Mutations in an antibody Fv against a Terriglobia alpha/beta hydrolase or acyltransferase

The target was a hydrolase or acyltransferase of the alpha/beta superfamily from Terriglobia, possibly one domain of it: MIETLNGVQLYFEIHGTGDPLVLLHGFGGCSQDWAPLTADWAAHFQLIIPDMRGHGRSDILSQPFRHTDAAADISALLDRVGAGAFKGLGVSGGGNVLLHLATRQPERVKAMVLVSATSYFPAQARPIMRRYPESLSDQ

The starting heavy (HC) and light (LC) variable domains, each numbered sequentially, were: VH: QVQLQQSGAELVRPGASVTLSCKASGYTYNAYNIHWVKQTPVHGLEWIGTISPASGNAAYNQKFKGKAILTAGKSSSTAYMELRSLTSEDSAVYYCTGKEDSIYYWGQGTLVTVSA VL: DVVMTQTPLSLPVSLGDQASISCRSSQSQPPGNTYNAVHWYLQKPGQSPNLLIYKTSNRASGVPDRFSGSGSGTDFTLKISRVEAEDLGVYFCSQKFLNQLTFGGGTKLEIK

Structure prediction before any mutation:
Amino acid sequence: MIETLNGVQLYFEIHGTGDPLVLLHGFGGCSQDWAPLTADWAAHFQLIIPDMRGHGRSDILSQPFRHTDAAADISALLDRVGAGAFKGLGVSGGGNVLLHLATRQPERVKAMVLVSATSYFPAQARPIMRRYPESLSDQ
Amino acid sequence: QVQLQQSGAELVRPGASVTLSCKASGYTYNAYNIHWVKQTPVHGLEWIGTISPASGNAAYNQKFKGKAILTAGKSSSTAYMELRSLTSEDSAVYYCTGKEDSIYYWGQGTLVTVSA
Amino acid sequence: DVVMTQTPLSLPVSLGDQASISCRSSQSQPPGNTYNAVHWYLQKPGQSPNLLIYKTSNRASGVPDRFSGSGSGTDFTLKISRVEAEDLGVYFCSQKFLNQLTFGGGTKLEIK
Repeated sequence: MIETLNGVQLYFEIHGTGDPLVLLHGFGGCSQDWAPLTADWAAHFQLIIPDMRGHGRSDILSQPFRHTDAAADISALLDRVGAGAFKGLGVSGGGNVLLHLATRQPERVKAMVLVSATSYFPAQARPIMRRYPESLSDQ
Repeated sequence: QVQLQQSGAELVRPGASVTLSCKASGYTYNAYNIHWVKQTPVHGLEWIGTISPASGNAAYNQKFKGKAILTAGKSSSTAYMELRSLTSEDSAVYYCTGKEDSIYYWGQGTLVTVSA
Repeated sequence: DVVMTQTPLSLPVSLGDQASISCRSSQSQPPGNTYNAVHWYLQKPGQSPNLLIYKTSNRASGVPDRFSGSGSGTDFTLKISRVEAEDLGVYFCSQKFLNQLTFGGGTKLEIK
């Protein structure tokens, strides 16, 4: 699907009918990076899988990428898909976008898993890294 | 237990405006969307729009754009719908409904009667 | 712009009969997406809609197992295996597409 959000056309996919789980790819990636997980996880969650601004099938950026702009896009996407509270999983730069959203709208974030997968990022980014995604079925 | 408590019945004149309220309680997570629905015998149940208290953003059924204005107070856990320029066609029962854990909870409804 | 077409509009039955109510959504499954969810409600006079079935086939708490929901794609069905007097009223199907709700026109389940 493609929707115009905050003046930017964003591509996203929705799979499953469970509780909302937002999957944010790392910078340089796209929504297809989640394809190996989609079938299994859609049995338990409603997966919301965007291409962030400037990535994949979403619009090309006219200005430098800002985490706050991307977080505003995710907020608008959540409103558009009718999700209230959600669980989030973000890889690397996608994790930073989730953190920005959580500081602005803490009531929306039920749970959050942040994965830093590479040495591609500066050492300062590693403390937020998790090697294994936690189960988002926190029972 | 999630509960949605709506404001009382309204008897109003054509051309006036009215504001209905929907107070939410019992949500486990305080980020929930509130949908407003109109019910008449002629049209059945019609979605009016949705408000997100977390973002402050509303989305509307095109049929009700300009008729309804949706707002919310985060701290009061209350959603509001203003109906403008009332006519007899606005006479209806109005519901709010919200979701948690795939379960939709409904308010008790507010009867609005537009009469000269 | 989703339309839910619900049939029949009126369903006269005898107590103990099986009843079947259909909903058809105008919204086909969007490309790259694999979800469908229809909710079923019973509304009795003077009451708000009461949830019976959520996400096509899940019974809400306290709903007897004589109620079952099924369907996929655009076609959805609610079945009542043995109608009881407490089951009488108006049934509505509903679909959420993105942040938009859409309702079927209703089916009045009534005694012959």

All structures and binding effects described here were computed, and none was measured.

The first variant combined LC T34S and N99P. LC Thr34 had paired its backbone with target Gly16, while LC Asn99 had hydrogen-bonded to target Asp79 and Arg80. The predicted interaction lost much of its strength against the parent sequence, the best design so far. No reliable pose emerged. Proline lacks a backbone NH and may have broken the pairing with Arg80, although its effect was not isolated.

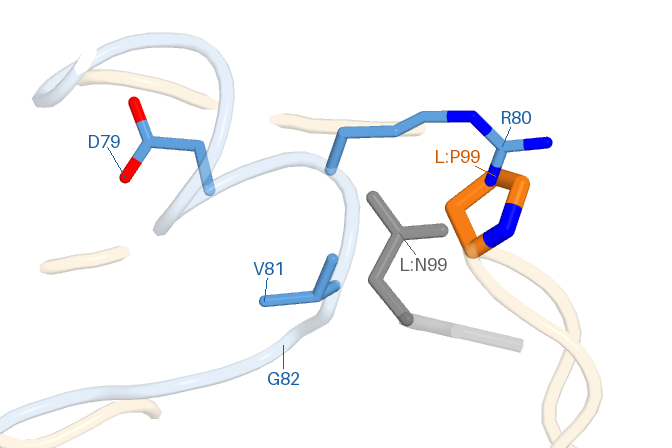
LC N99P on the parent pose near target Asp79 and Arg80, with the old side chain gray, the new one orange and target residues blue. These views use one predicted model apiece and draw its polar contacts as dashes; the text follows the consensus of the predictions, so the two can differ.

HC Y29Q and S102N replaced a tyrosine lying against target Ala85 and Lys110 and a serine grazing target Thr17. They left the Fv a far weaker predicted binder, with no dependable placement. Loss of the tyrosine's broad packing surface was one possible cause.

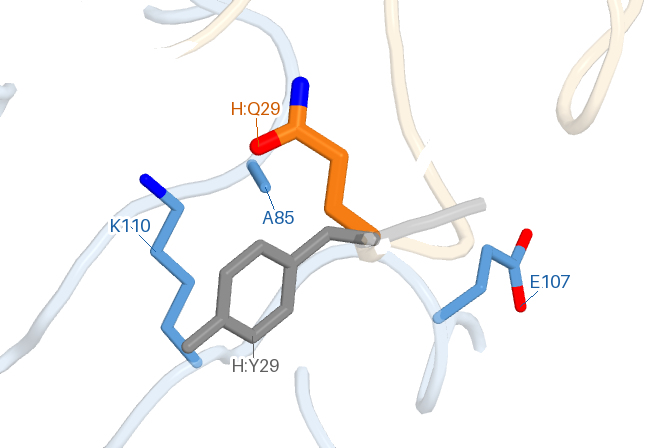
HC Y29Q on the parent pose, beside target Ala85 and Lys110.

HC S52K replaced a serine hydrogen-bonded to target Asp79. The model suggested that affinity was far lower than before, and it settled on no clear pose. Lysine could in principle pair with aspartate, but its long, charged side chain may not have fitted where the small hydroxyl had.

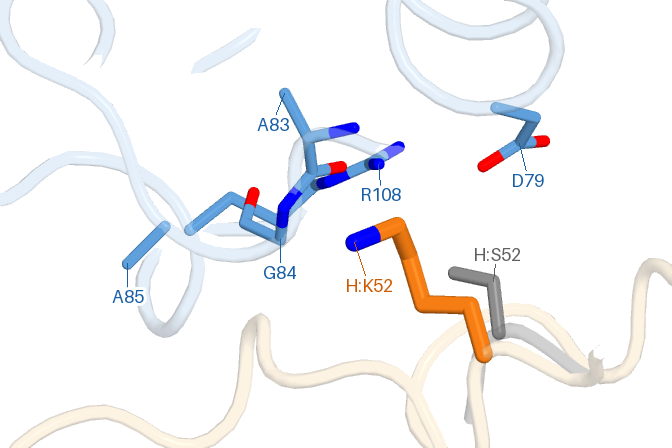
HC S52K on the parent pose, near target Asp79 and Arg108.

HC Y29R and LC N99T altered the tyrosine on target Ala85 and Lys110 and the asparagine bonded to target Asp79 and Arg80. According to the model, they greatly weakened the interface. The new contacts were uncertain, but the shorter, branched threonine probably could not reproduce the amide's hydrogen bonds.

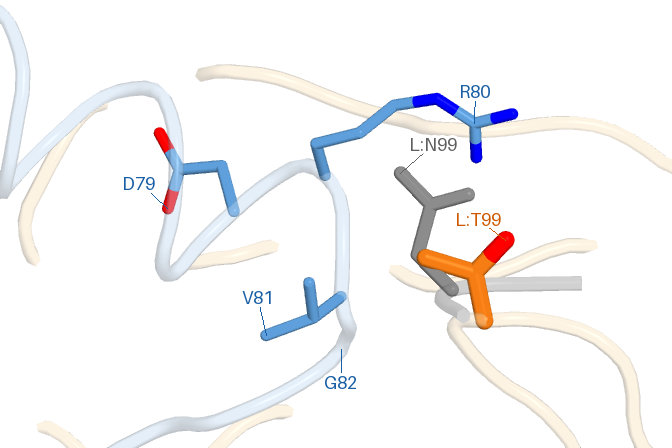
LC N99T beside target Asp79 and Arg80.

HC Y29V alone removed the ring resting on target Ala85 and Lys110. The computed interaction lost much of the parent's strength, and no convincing pose remained. Valine is hydrophobic but short, suggesting that this position needed reach.

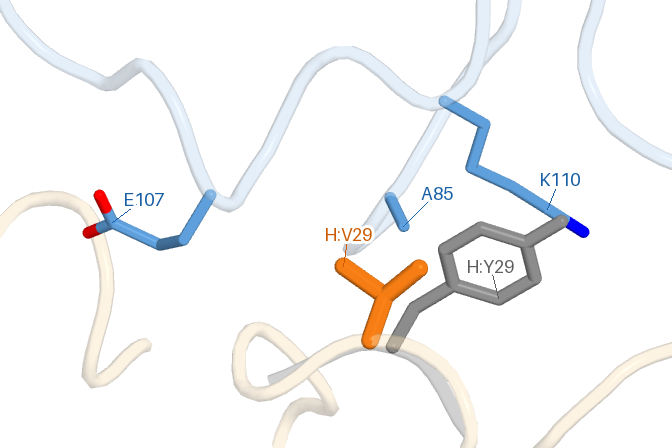
HC Y29V with target Ala85, Glu107 and Lys110.

HC Y29R was next paired with HC S52F, changing that same tyrosine and the serine bonded to target Asp79. The pair made the Fv a stronger predicted binder and was carried forward. HC Arg29 lay against target Lys110, plausibly through its long aliphatic stem, and HC Phe52 rested on Asp79. LC Lys96 gained a hydrogen bond to the target Gly82 backbone as HC Asn33 lost one. The bond from HC Ala31 to target Ala85 and the packing of LC Tyr35 on target Met1 also disappeared. Aromatic packing may have outweighed these losses, but neither mutation could be credited alone.

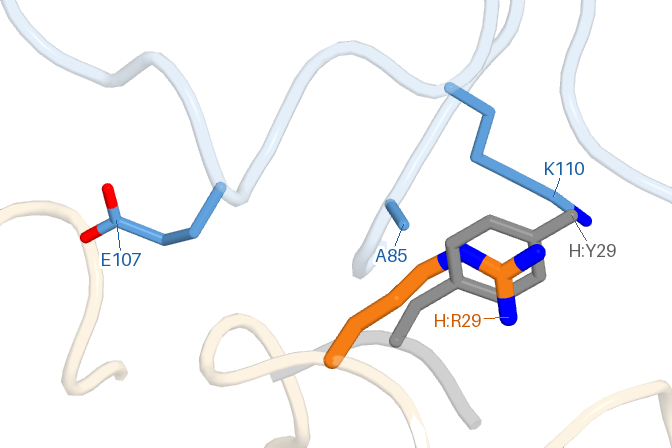
HC Y29R with target Ala85, Glu107 and Lys110.

HC N33E and N57D replaced asparagines bonded to the target's Ala83 backbone and Asp79, respectively. Modelled affinity fell far below that of the new parent sequence, with no reliable pose. Carboxylates cannot donate hydrogen bonds as amides do, and Asp79 probably repelled the added negative charge.

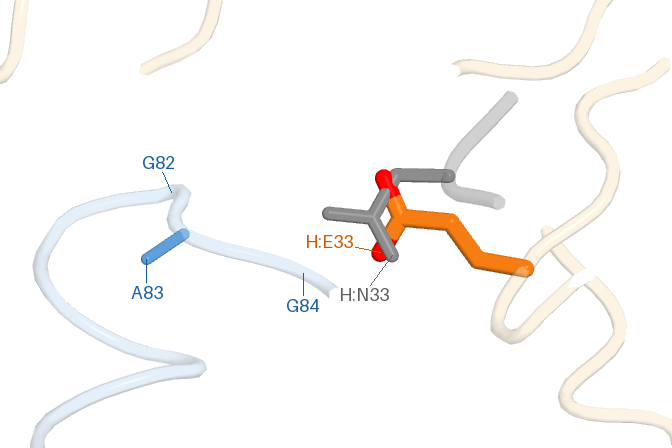
HC N33E beside target Gly82, Ala83 and Gly84.

LC P31V and K96L changed a proline without lasting target contact and the lysine bonded to target Gly82. The model indicated a much weaker interface. Neither new residue held a contact. Among other shifts, HC Asn33 moved its bond from target Ala83 to Gly82, and LC Leu98 left target Met1. Leucine's lack of a side-chain donor probably contributed.

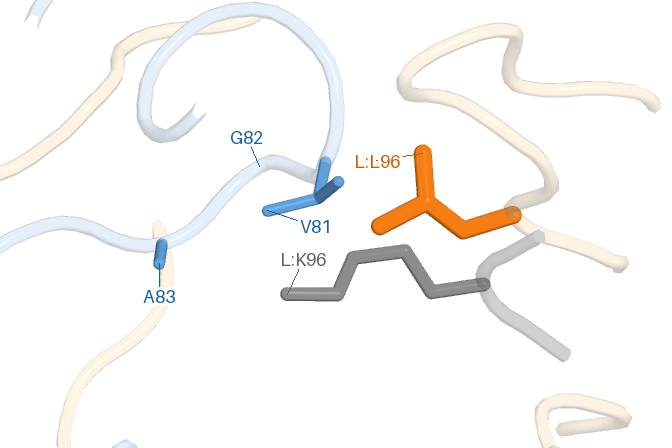
LC K96L near target Val81, Gly82 and Ala83.

HC S55D and LC N33S replaced a serine bonded to target Asp79 and an asparagine brushing target Met1, Ile14 and His15. The predicted interaction was far weaker than the parent's, and the Fv could not be placed with confidence. Repulsion between the new aspartate and Asp79 was a likely cause.

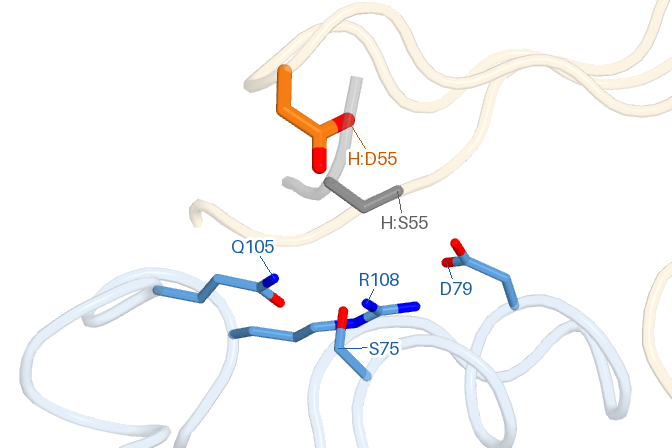
HC S55D on the parent pose, near target Asp79 and Arg108.

LC P30L and Q100T changed a proline resting on target Met1 and a glutamine just reaching target Arg80. They yielded a stronger predicted binder, which became the parent sequence. LC Leu30 made no persistent contact, and LC Thr100 only grazed Arg80. However, HC Asn33 regained its bond to target Gly82, LC Lys55 bonded to the target Thr17 backbone, and HC Asp101 no longer sat near the like-charged target Asp19. The benefit may therefore have come indirectly, through repositioned loops.

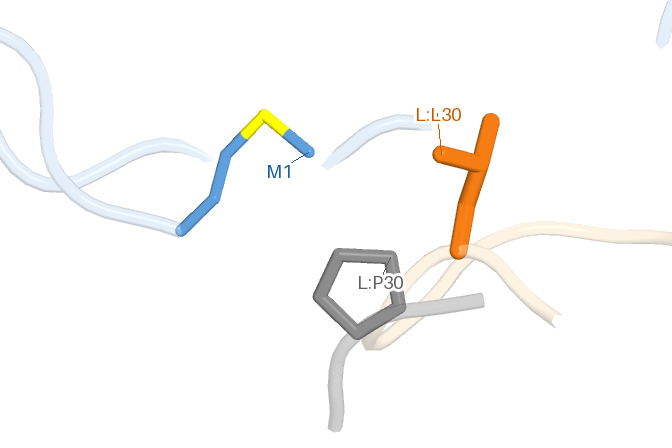
LC P30L with target Met1.

HC A31V and LC N33M replaced an alanine nestled against target Ala85, Glu107 and Arg108 and an asparagine skimming target Ile14 and His15. The model suggested lower affinity than before. HC Val31 retained only Glu107, which HC Asn30 ceased to pack against. LC Met33 settled on target Met1 and Ile14, and LC Thr34 gained contacts nearby, but these apparently did not offset the HC losses.

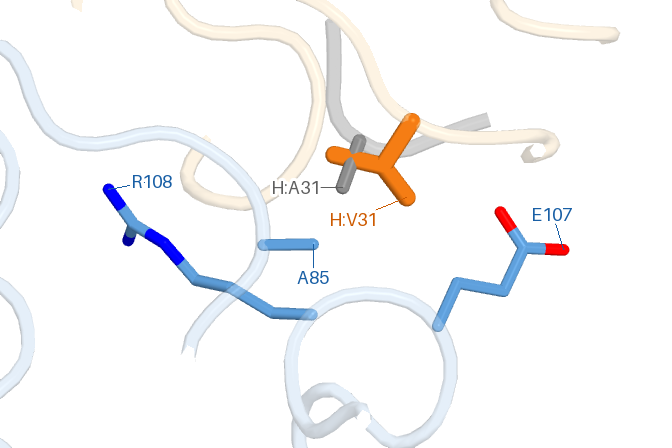
HC A31V with target Ala85, Glu107 and Arg108.

HC A31Q changed only the alanine against target Ala85, Glu107 and Arg108. In the model, this weakened the interface. HC Gln31 touched target Gly84 instead, and LC Lys55 lost its bond to target Thr17. Both larger replacements had thus given up alanine's contacts, suggesting a site with little spare room.

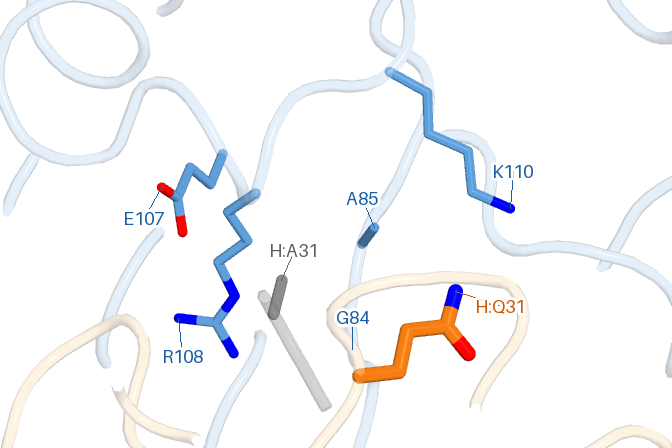
HC A31Q near target Gly84, Ala85, Glu107 and Arg108.

HC S55D was then combined with LC G32A, altering the serine bonded to target Asp79 and a glycine whose backbone bonded to target His15. The computed interaction lost a great deal of strength, and no trustworthy pose was found. Repulsion from Asp79 would explain both S55D variants, although each carried a second mutation, and alanine may have restricted the LC loop.

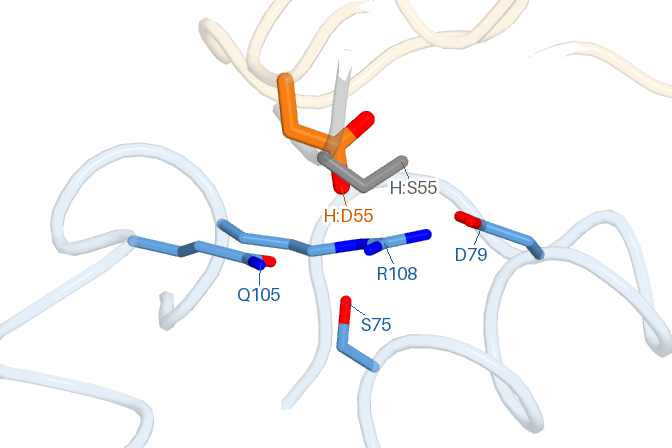
HC S55D on the parent pose, with target Ser75, Asp79, Gln105 and Arg108.

HC P53R replaced a CDR-H2 proline that had no stable target contact. It left the Fv a stronger predicted binder and was retained. HC Arg53 made no stable contact either, so the contacts did not explain the gain.

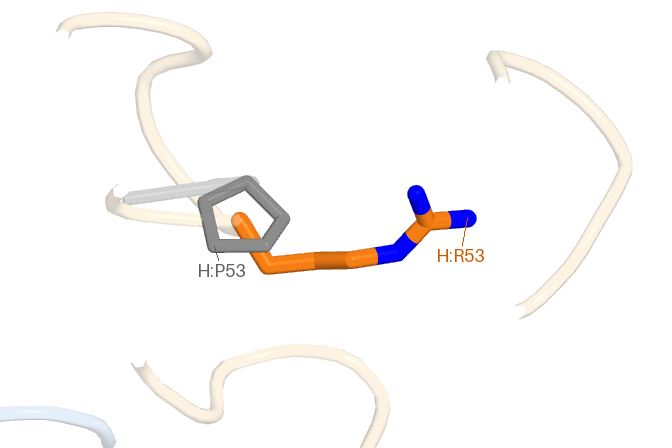
HC P53R, with no target residue close enough to be drawn.

LC N99I replaced the asparagine that bonded to the target Asp79 backbone and both bonded to and packed against target Arg80. Predicted affinity was lower than before. LC Ile99 kept the backbone pairing with Arg80 and leaned on target Gly82, but lost the other contacts. As proline and threonine had also appeared in weaker variants, the amide seemed to matter.

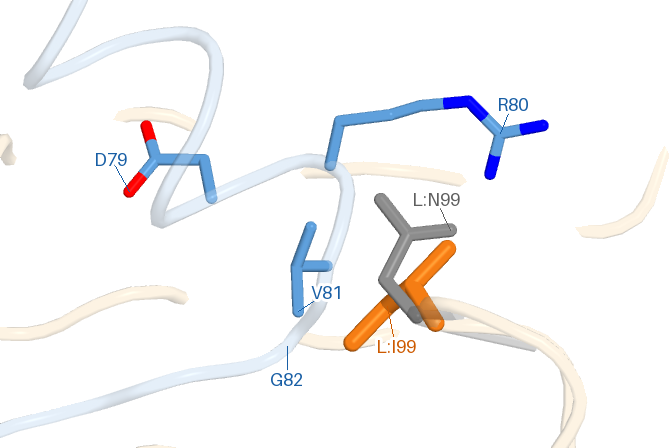
LC N99I with target Asp79, Arg80 and Gly82.

LC T34N and K96L changed a threonine now resting on target Ile14 and the lysine bonded to and packed against target Gly82. The model indicated a weaker interface. LC Asn34 formed backbone bonds with target Ile14 and Gly16, while LC Asn33 and HC Asn57 gained bonds to target Ile14 and Asp79, respectively. LC Leu96, however, scarcely reached Gly82. Losing the lysine plausibly outweighed the added bonds, though K96L was never tested alone.

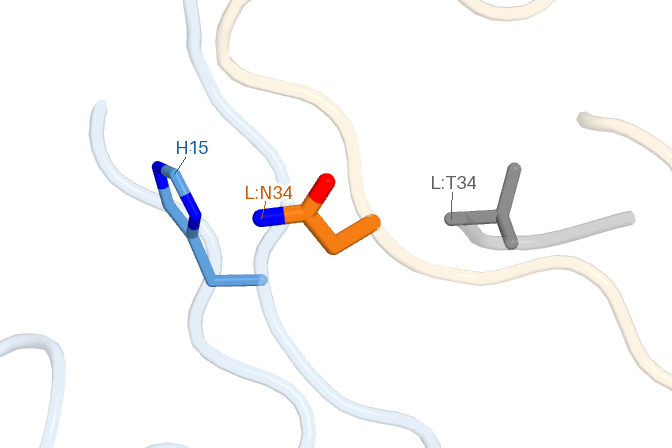
LC T34N near target His15, with the parent laid onto the variant's pose.

The best design carried HC Y29R, S52F and P53R with LC P30L and Q100T, and was predicted to bind far better than the start, in a confidently modelled pose. Its sequence was: VH: QVQLQQSGAELVRPGASVTLSCKASGYTRNAYNIHWVKQTPVHGLEWIGTIFRASGNAAYNQKFKGKAILTAGKSSSTAYMELRSLTSEDSAVYYCTGKEDSIYYWGQGTLVTVSA VL: DVVMTQTPLSLPVSLGDQASISCRSSQSQLPGNTYNAVHWYLQKPGQSPNLLIYKTSNRASGVPDRFSGSGSGTDFTLKISRVEAEDLGVYFCSQKFLNTLTFGGGTKLEIK

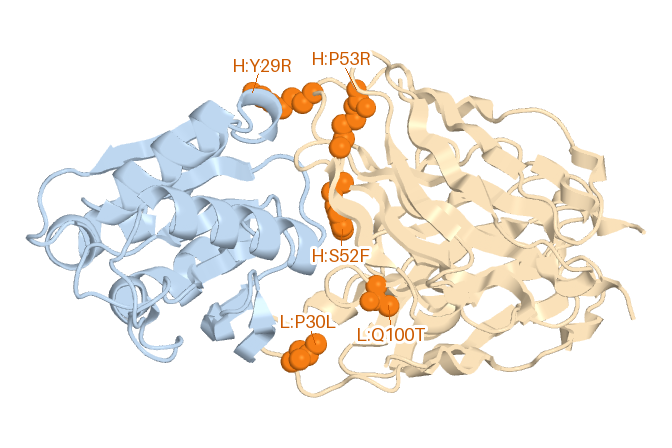
The final complex, with the target pale blue, the binder pale orange and the mutated side chains as orange spheres.

Overall, the predictions favored hydrogen-bond donors along target Asp79 to Ala83: amides at LC Asn99 and HC Asn33, an amine at LC Lys96 and a hydroxyl at HC Ser55. Packing came from hydrophobic LC Leu98 on target Met1, Arg80 and Val81, and from small HC Ala31 and Ala54 near target Arg108. A long HC Arg29 on target Lys110 was favored together with an aromatic HC Phe52 on Asp79. Replacing HC Pro53, and LC Pro30 along with Gln100, also helped without adding contacts at those positions. The predictions disfavored variants with acidic groups facing target Asp79 or Ala83, lysine at HC 52, valine or glutamine at HC 29, larger residues at HC 31, or aliphatic replacements for the donors at LC 96 and 99.